User: The target is a DUF192 domain-containing protein from Acidobacteriota.

Target sequence: MKIRVHNRTKDTLVADAADVANTSETRKEGLLKRTGLTPGEGLWITPCEAVHCFFMKFTIDIVFLNKAKQVVKVSPSVKPWRVAGSLRAHSVLELPEGQIQATGTARGDQLEFEKLPA

Starting minibinder: GLSPEERARIILRAYKRAIKRAKDPEEREELMLEAEVVLAVIKEIKEGKFGAAYRFTKEEARELREELLEFLKQ

The predicted pose of the binder on its target:
Amino acid sequence: MKIRVHNRTKDTLVADAADVANTSETRKEGLLKRTGLTPGEGLWITPCEAVHCFFMKFTIDIVFLNKAKQVVKVSPSVKPWRVAGSLRAHSVLELPEGQIQATGTARGDQLEFEKLPA
Amino acid sequence: GLSPEERARIILRAYKRAIKRAKDPEEREELMLEAEVVLAVIKEIKEGKFGAAYRFTKEEARELREELLEFLKQ
């Protein structure tokens, strides 16, 4: 399943076609098998309040969302061998490094998800 | 160079220092959530299951709370 993610508050496109990790298998896999993220990609992980990047080979941006998909925390440029979490999150959106800044995404912003056809 | 476990333990010790310095209870609890994730990674490394990025709910991380509290006493 793919989703398009729009920042309604800033009127910017956050992800053109992000994958969804909503099973135990897909949440555990995360970005493990990837060598990077290209522009427009992302991974939305639910349920999730914390992630680690210990074995990752590249840096990512992480956006933490509550159940209403409002941004509760942004963690830009999360390098390998780091952890990030939020007590207020219900899900996380992992994005290419720099996407938070490029889209102006900040705490308090409202995101909107669109399910894309299979 | 350092083994994956040694690197993770360095990171865990940094969390111990940050938790002890935190004055805001919510900030401290969030640091504890992250430290519990580091403990989970250390256990996965020791069991030979490492090499995946792991994603956690708060409930999953909290299963390690007693171990974290013991570590903080040291």

Reply: Every structure here, and every gain, loss or lack of change, is a computational estimate rather than a measurement.

User: What does A53T do in the first trial?

Reply: It is expected to make little difference. In the binder's loop, Ala53 only grazes target Arg27 and His52, and threonine is just as loosely placed against target Lys28 and His52. The starting design remains the reference, the best so far, on which each trial builds.

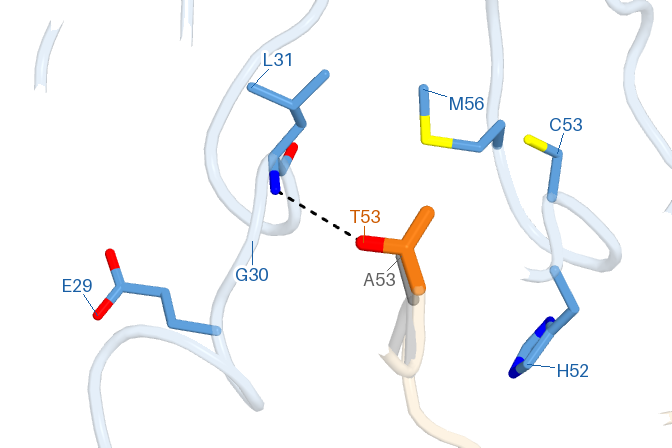
A53T near target Glu29, Leu31 and His52, with the old side chain gray, the new one orange and target residues blue. These views use one predicted model apiece and draw its polar contacts as dashes; the text follows the consensus of the predictions, so the two can differ.

User: What about P4T with V38M?

Reply: Together they are expected to hurt. Binder position 4, in helix 1, touches target Trp81 as either proline or threonine. In helix 2, Met38 keeps valine's contact with target Phe54 and also reaches target Val83. The longer side chain may crowd this hydrophobic patch, but neither edit can be singled out.

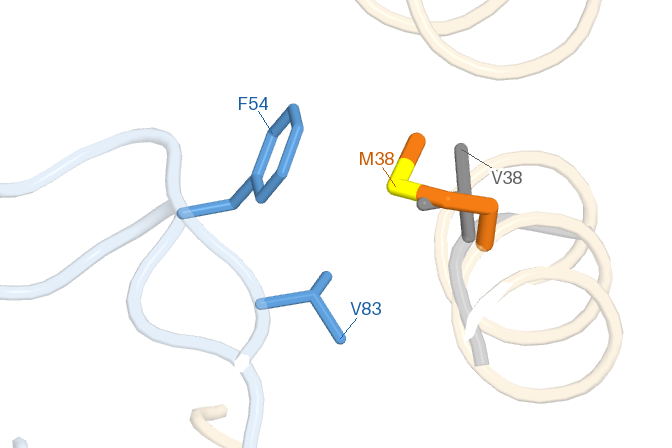
V38M beside target Phe54 and Val83.

User: How do E30R and F50P fare together?

Reply: This pair is also expected to hurt. Binder Glu30, in helix 2, forms a salt bridge with target Lys73, lies against target Gly85 through Leu87 and hydrogen-bonds to the Leu87 backbone. Arginine merely brushes Lys73, and binder Glu34 loses its own bridge to that lysine. In the loop, Pro50 still meets target Phe55, as phenylalanine does. Charge reversal is a plausible cause, though the proline may contribute.

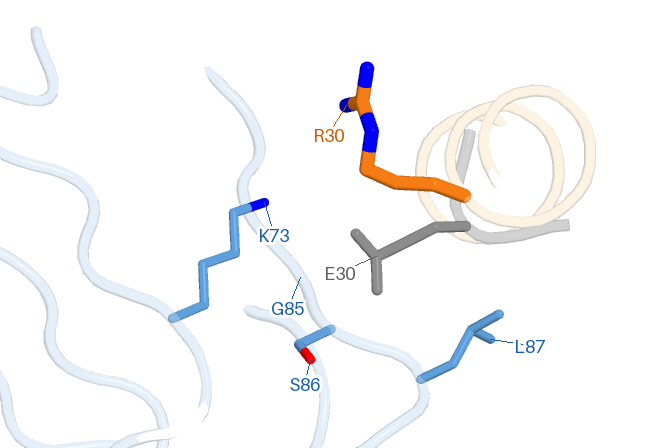
E30R with target Lys73, Gly85, Ser86 and Leu87.

User: And E60D?

Reply: No real change is expected. Binder Glu60, in helix 3, pairs with target Arg27, while the shorter aspartate makes no lasting target contact. That salt bridge appears dispensable.

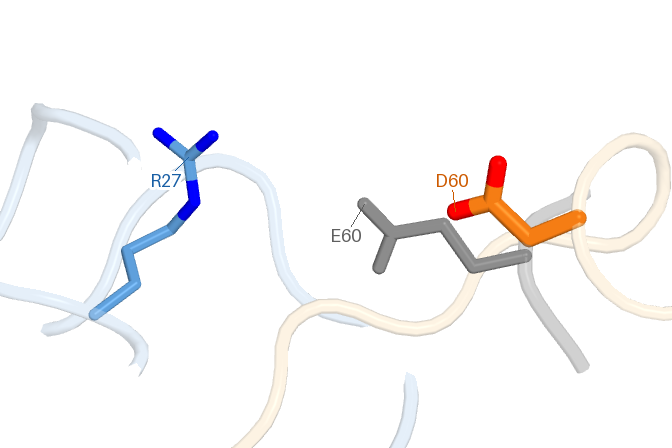
E60D beside target Arg27.

User: What happens with Y54Q?

Reply: It is expected to help, and this design becomes the reference. In the binder's loop, Tyr54 rests against target His52, and their backbones share a hydrogen bond. Glutamine keeps both interactions, adding a backbone bond with target Lys28 and packing against target Leu32. A slim, flexible side chain may let the loop settle better than an aromatic ring does.

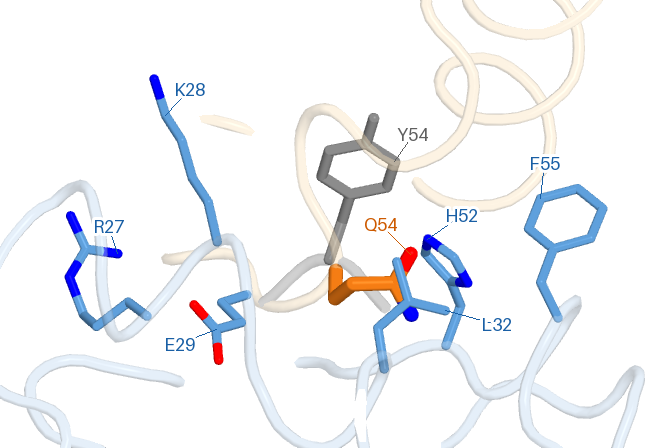
Y54Q among target Lys28, Leu32 and His52.

User: How does L33E compare with that reference?

Reply: It is expected to hurt badly. Binder Leu33, in helix 2, lies against target Ala50 and Gly85. Glutamate instead forms a salt bridge with target Arg88, and the binder shifts on the target. Binder Glu30 loses its bridge to target Lys73 and its hydrogen bond to the target Leu87 backbone. New charge pairs apparently cannot make up for the lost hydrophobic fit.

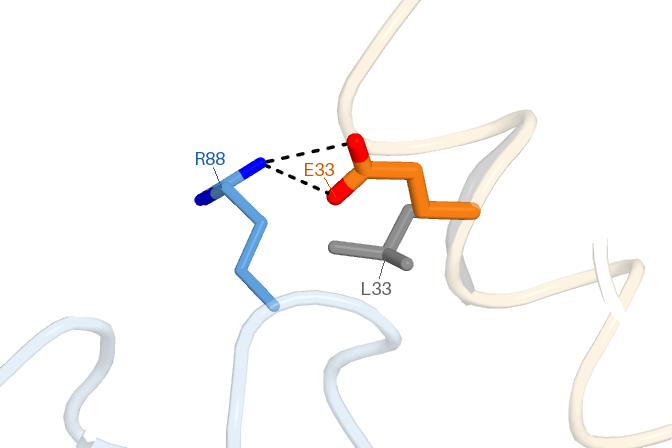
L33E near target Arg88, with the old binder overlaid on the new pose.

User: What does Q54L do?

Reply: Leucine here is expected to hurt. It touches target Lys28 and His52 and retains the backbone bond with His52, but gives up glutamine's backbone bond with Lys28 and its contact with target Leu32. Its branched shape may fit this space less well.

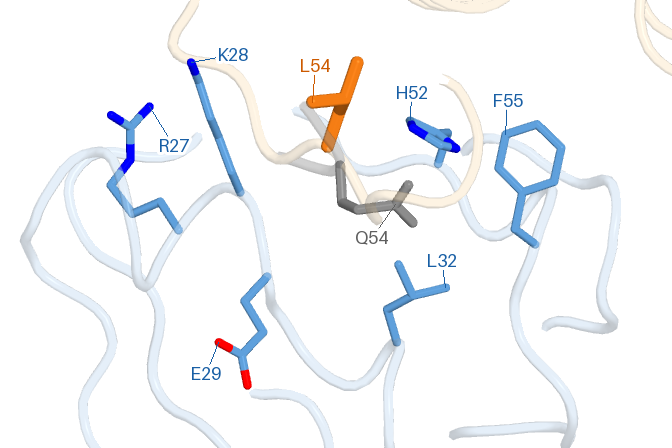
Q54L with target Lys28, Leu32 and His52.

User: And F56H?

Reply: That edit is expected to hurt. Either residue at this binder loop position bonds backbone to backbone with target Glu49 and Ala50, so the local contacts do not explain the result. Elsewhere, binder Val41 loses contact with target Phe55, and binder Glu60 with target Arg27.

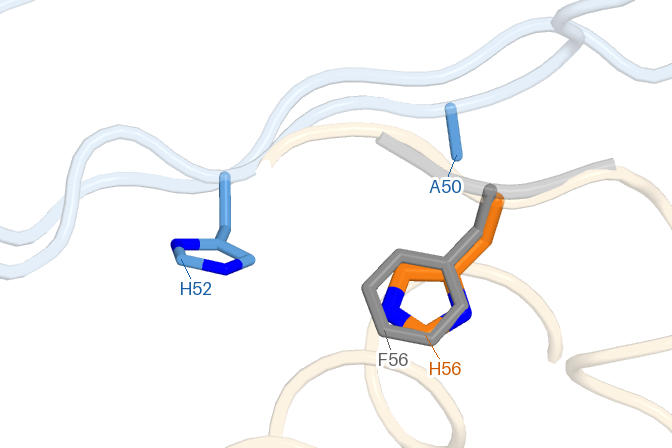
F56H near target Ala50 and His52.

User: What comes of combining F50A and R55S?

Reply: The combination is expected to help greatly, and both edits join Y54Q in the reference. Binder Ala50 preserves the loop's contact with target Phe55 using a much smaller side chain. Binder Arg55 lies against target Arg27, Ile45, Cys48 and Val51, bonds to the target His52 backbone and forms a salt bridge with target Glu94. Serine keeps the Ile45 contact and bonds to the Arg27 backbone.

Its neighbours gain contacts: binder Ala53 with target Lys28, and binder Gln54 with target Gly30 and Val51. Removing bulk may seat the loop well enough to outweigh the lost salt bridge, although neither edit can take the credit alone.

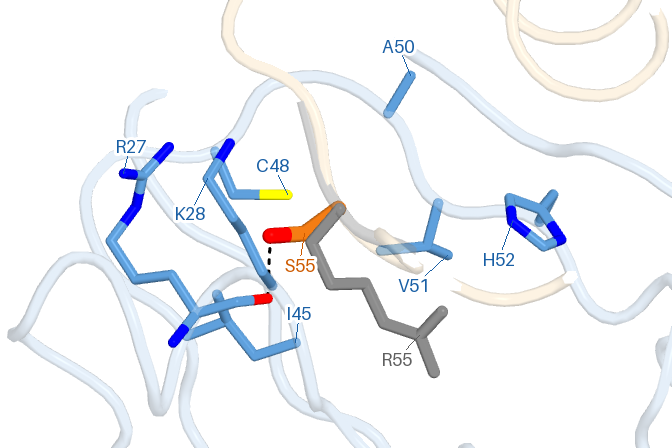
R55S among target Arg27, Ile45, Cys48, Val51 and His52.

User: What is the effect of R7K?

Reply: It is expected to be neutral. Arginine and lysine at this position in binder helix 1 both lean on target Trp81, probably through the hydrocarbon portions of their side chains.

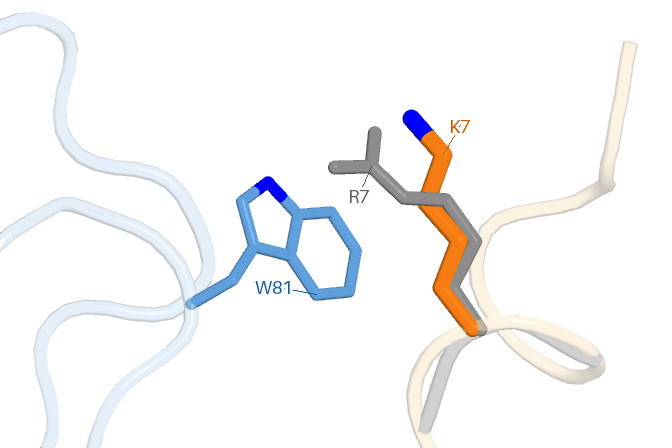
R7K beside target Trp81.

User: How about V41L?

Reply: The swap is expected to hurt. Binder Val41, in helix 2, nestles against target His52, Phe54 and Phe55. Leucine keeps the phenylalanines but loses His52, and binder Gln54 loses contact with target Val51. Both side chains are hydrophobic, which suggests that shape matters against these rings.

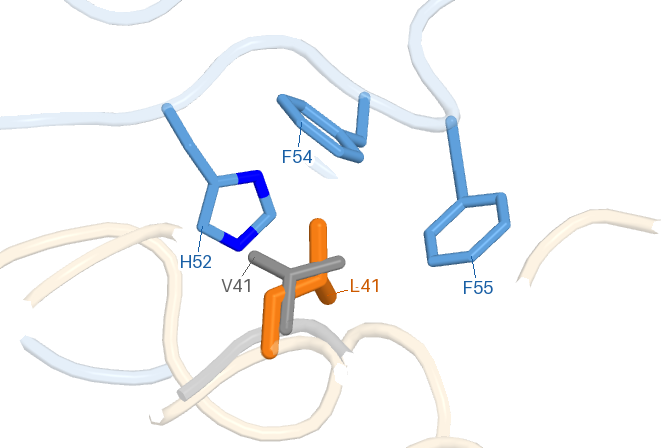
V41L with target His52, Phe54 and Phe55.

User: What does Q54M change?

Reply: The design is expected to fare about the same, so glutamine stays. In the current reference, binder Gln54 touches target Gly30, Leu32 and Val51 and hydrogen-bonds to target Glu94 and the backbones of target Leu31 and His52. Methionine gives up those side-chain bonds but lies along target Lys28, Glu29, Leu32, His52 and Met56, keeping the backbone pairing with Lys28 and His52. Packing by a similarly long, slender side chain seems to compensate for the polar contacts.

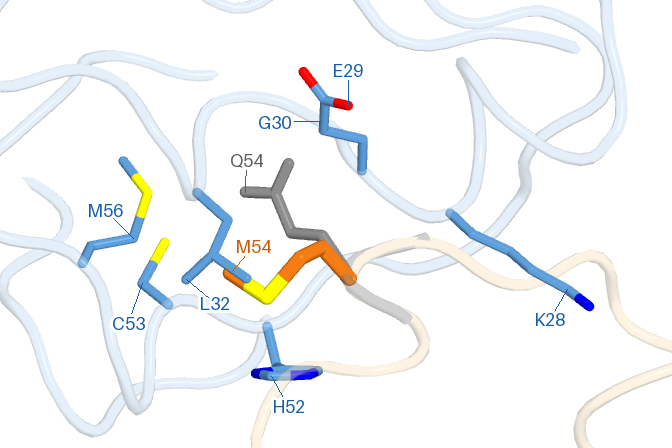
Q54M among target Lys28, Glu29, Leu32, His52 and Met56.

User: And F56Y?

Reply: It is expected neither to help nor to hurt. The binder's backbone bonds with target Glu49 and Ala50 persist. Taken with the histidine trial, this hints at a preference for a six-membered aromatic ring, though the contacts do not show why.

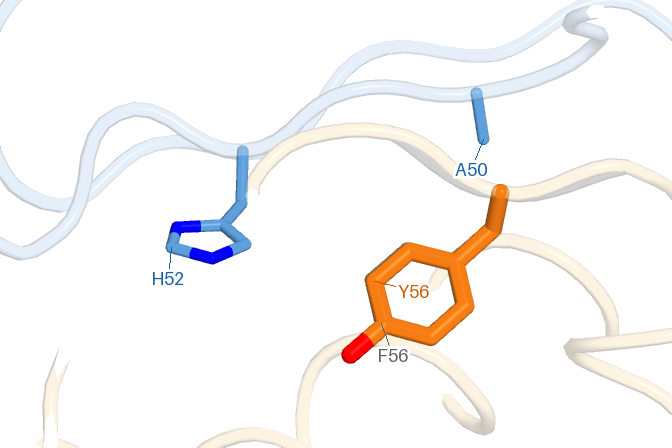
F56Y near target Ala50 and His52.

User: How does Q54T fare?

Reply: Threonine is expected to hurt. It preserves the backbone pairing with target Lys28 and His52, and its hydroxyl bonds to the backbones of target Arg27 and Lys28. However, glutamine's contacts with target Gly30, Leu31, Val51 and Glu94 disappear. Backbone pairing alone seems insufficient, and a short, branched side chain probably leaves the site poorly filled.

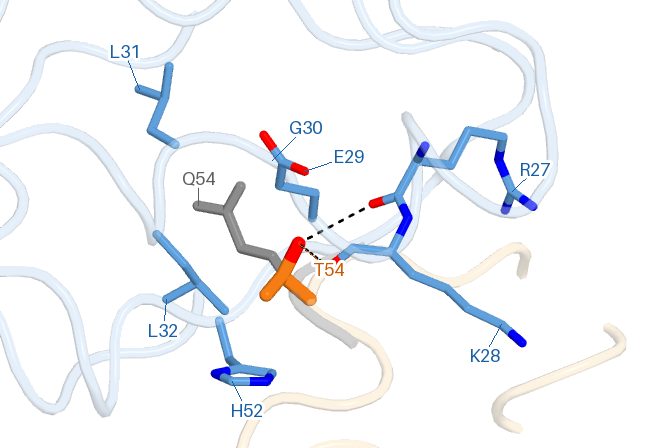
Q54T with target Arg27, Lys28, Gly30, Leu32 and His52.

User: What about E26W?

Reply: Little change is expected. Binder Glu26, in helix 2, forms a salt bridge with target Arg88, whereas tryptophan lies against target Leu87 and Arg88. Binder Glu30 also loses its bridge to target Lys73. The new packing may offset those losses, or the bridges may contribute little.

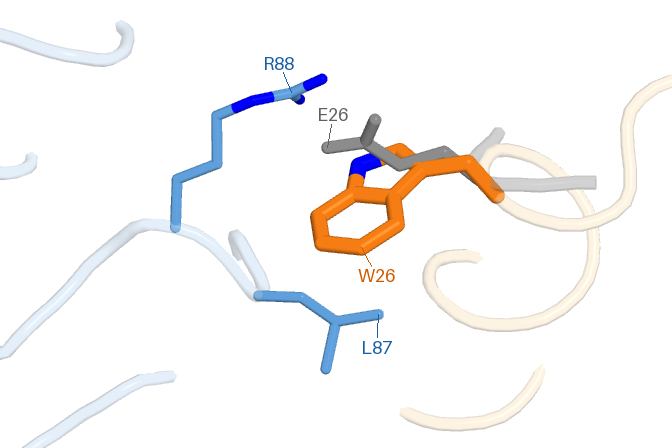
E26W beside target Leu87 and Arg88.

User: What happens with V41M?

Reply: It is expected to hurt. Methionine touches target His52, Phe54 and Phe55 just as valine does, but binder Ala8 parts from target Phe54, and binder Gln54 from target Val51. The longer side chain may disturb the packing around it.

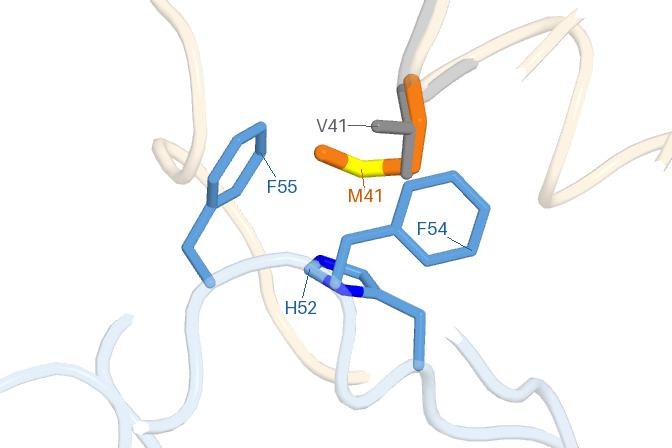
V41M among target His52, Phe54 and Phe55.

User: And R7I?

Reply: This edit is expected to leave things level. Isoleucine takes over arginine's contact with target Trp81, and binder Pro4 also touches that residue. A positive charge seems unnecessary at binder position 7.

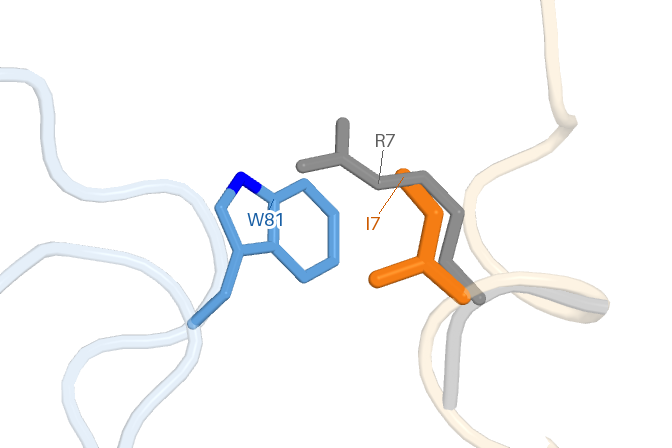
R7I next to target Trp81.

User: What do E34R and V38Y do together?

Reply: They are expected to hurt severely. Binder Glu34, in helix 2, pairs with target Lys73, rests on target Val83 and Ala84 and bonds to the target Gly85 backbone. Arginine keeps only the Val83 packing and puts a positive charge beside the lysine. Binder Tyr38 retains valine's contact with target Phe54 and adds packing and a hydrogen bond at Val83. Meanwhile, binder Ile11 loses target Phe54 and Trp81, and binder Glu30 loses its bridge to Lys73. Charge repulsion and crowding are both plausible, and this trial cannot separate them.

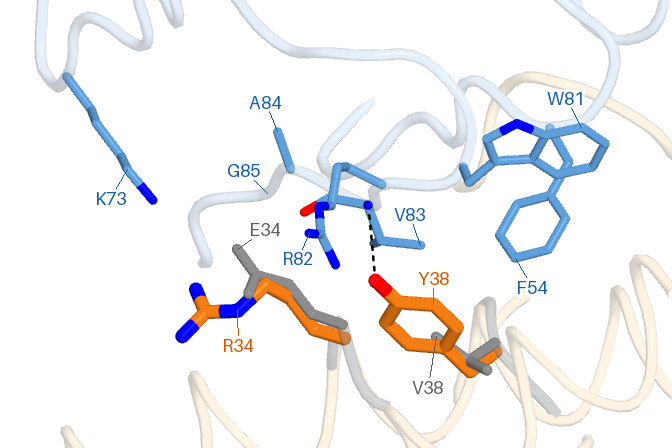
E34R and V38Y with target Phe54, Lys73, Trp81, Val83 and Gly85.

User: How does V41I compare?

Reply: No appreciable change is expected. Isoleucine keeps valine's contacts with target His52, Phe54 and Phe55. Binder Gln54 again loses target Val51, so that loss alone is unlikely to explain the leucine and methionine results. Valine and isoleucine both branch at the beta carbon, next to the backbone, which may be the shape this site prefers.

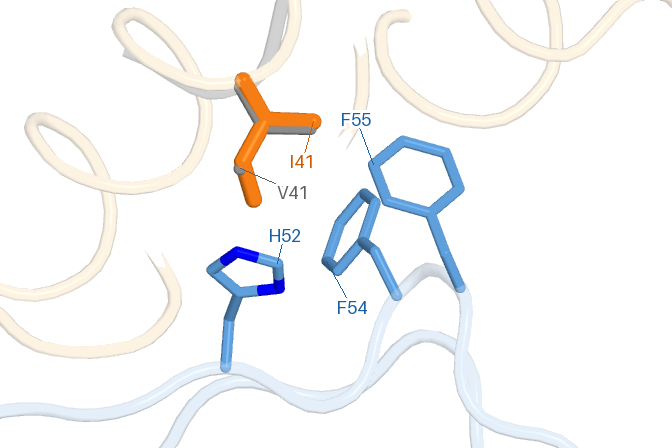
V41I beside target His52, Phe54 and Phe55.

User: Which design is best overall?

Reply: The reference carrying F50A, Y54Q and R55S, which is predicted to be far better than the start.

Its sequence: GLSPEERARIILRAYKRAIKRAKDPEEREELMLEAEVVLAVIKEIKEGKAGAAQSFTKEEARELREELLEFLKQ

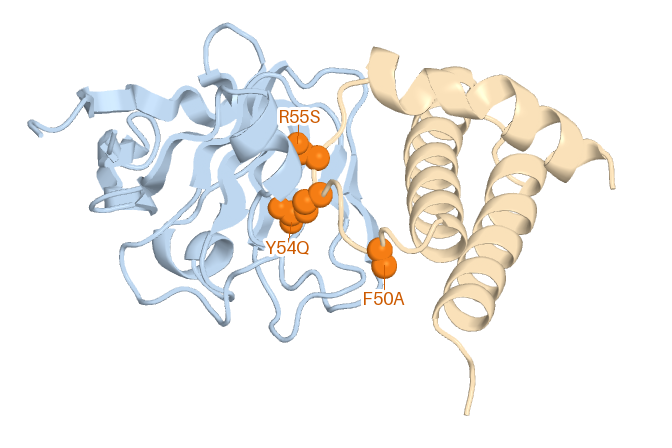
The whole final complex, with the target pale blue, the binder pale orange and side chains that differ from the start as orange spheres.

User: What does this target want from a binder?

Reply: The predictions favor a loop whose backbone pairs with the target's, through binder position 54 to target Lys28 and His52, and position 56 to target Glu49 and Ala50. Binder position 54 does best with long, slender glutamine or methionine, and worse with tyrosine, leucine or threonine. Position 56 suits phenylalanine or tyrosine over histidine. Small residues at binder positions 50 and 55 are favored as a pair.

Along binder helix 2, the predictions favor hydrophobic Leu33 and a valine or isoleucine at position 41, against target His52, Phe54 and Phe55. They also support keeping binder Glu30 and Glu34 near target Lys73, and compact Val38 against target Phe54, though that evidence comes from paired edits. Binder positions 7, 26, 53 and 60 tolerate the substitutions tried.

The changes to avoid in the binder are glutamate at 33, leucine or methionine at 41 and, less certainly, positive charge at 30 or 34 and extra bulk at 38.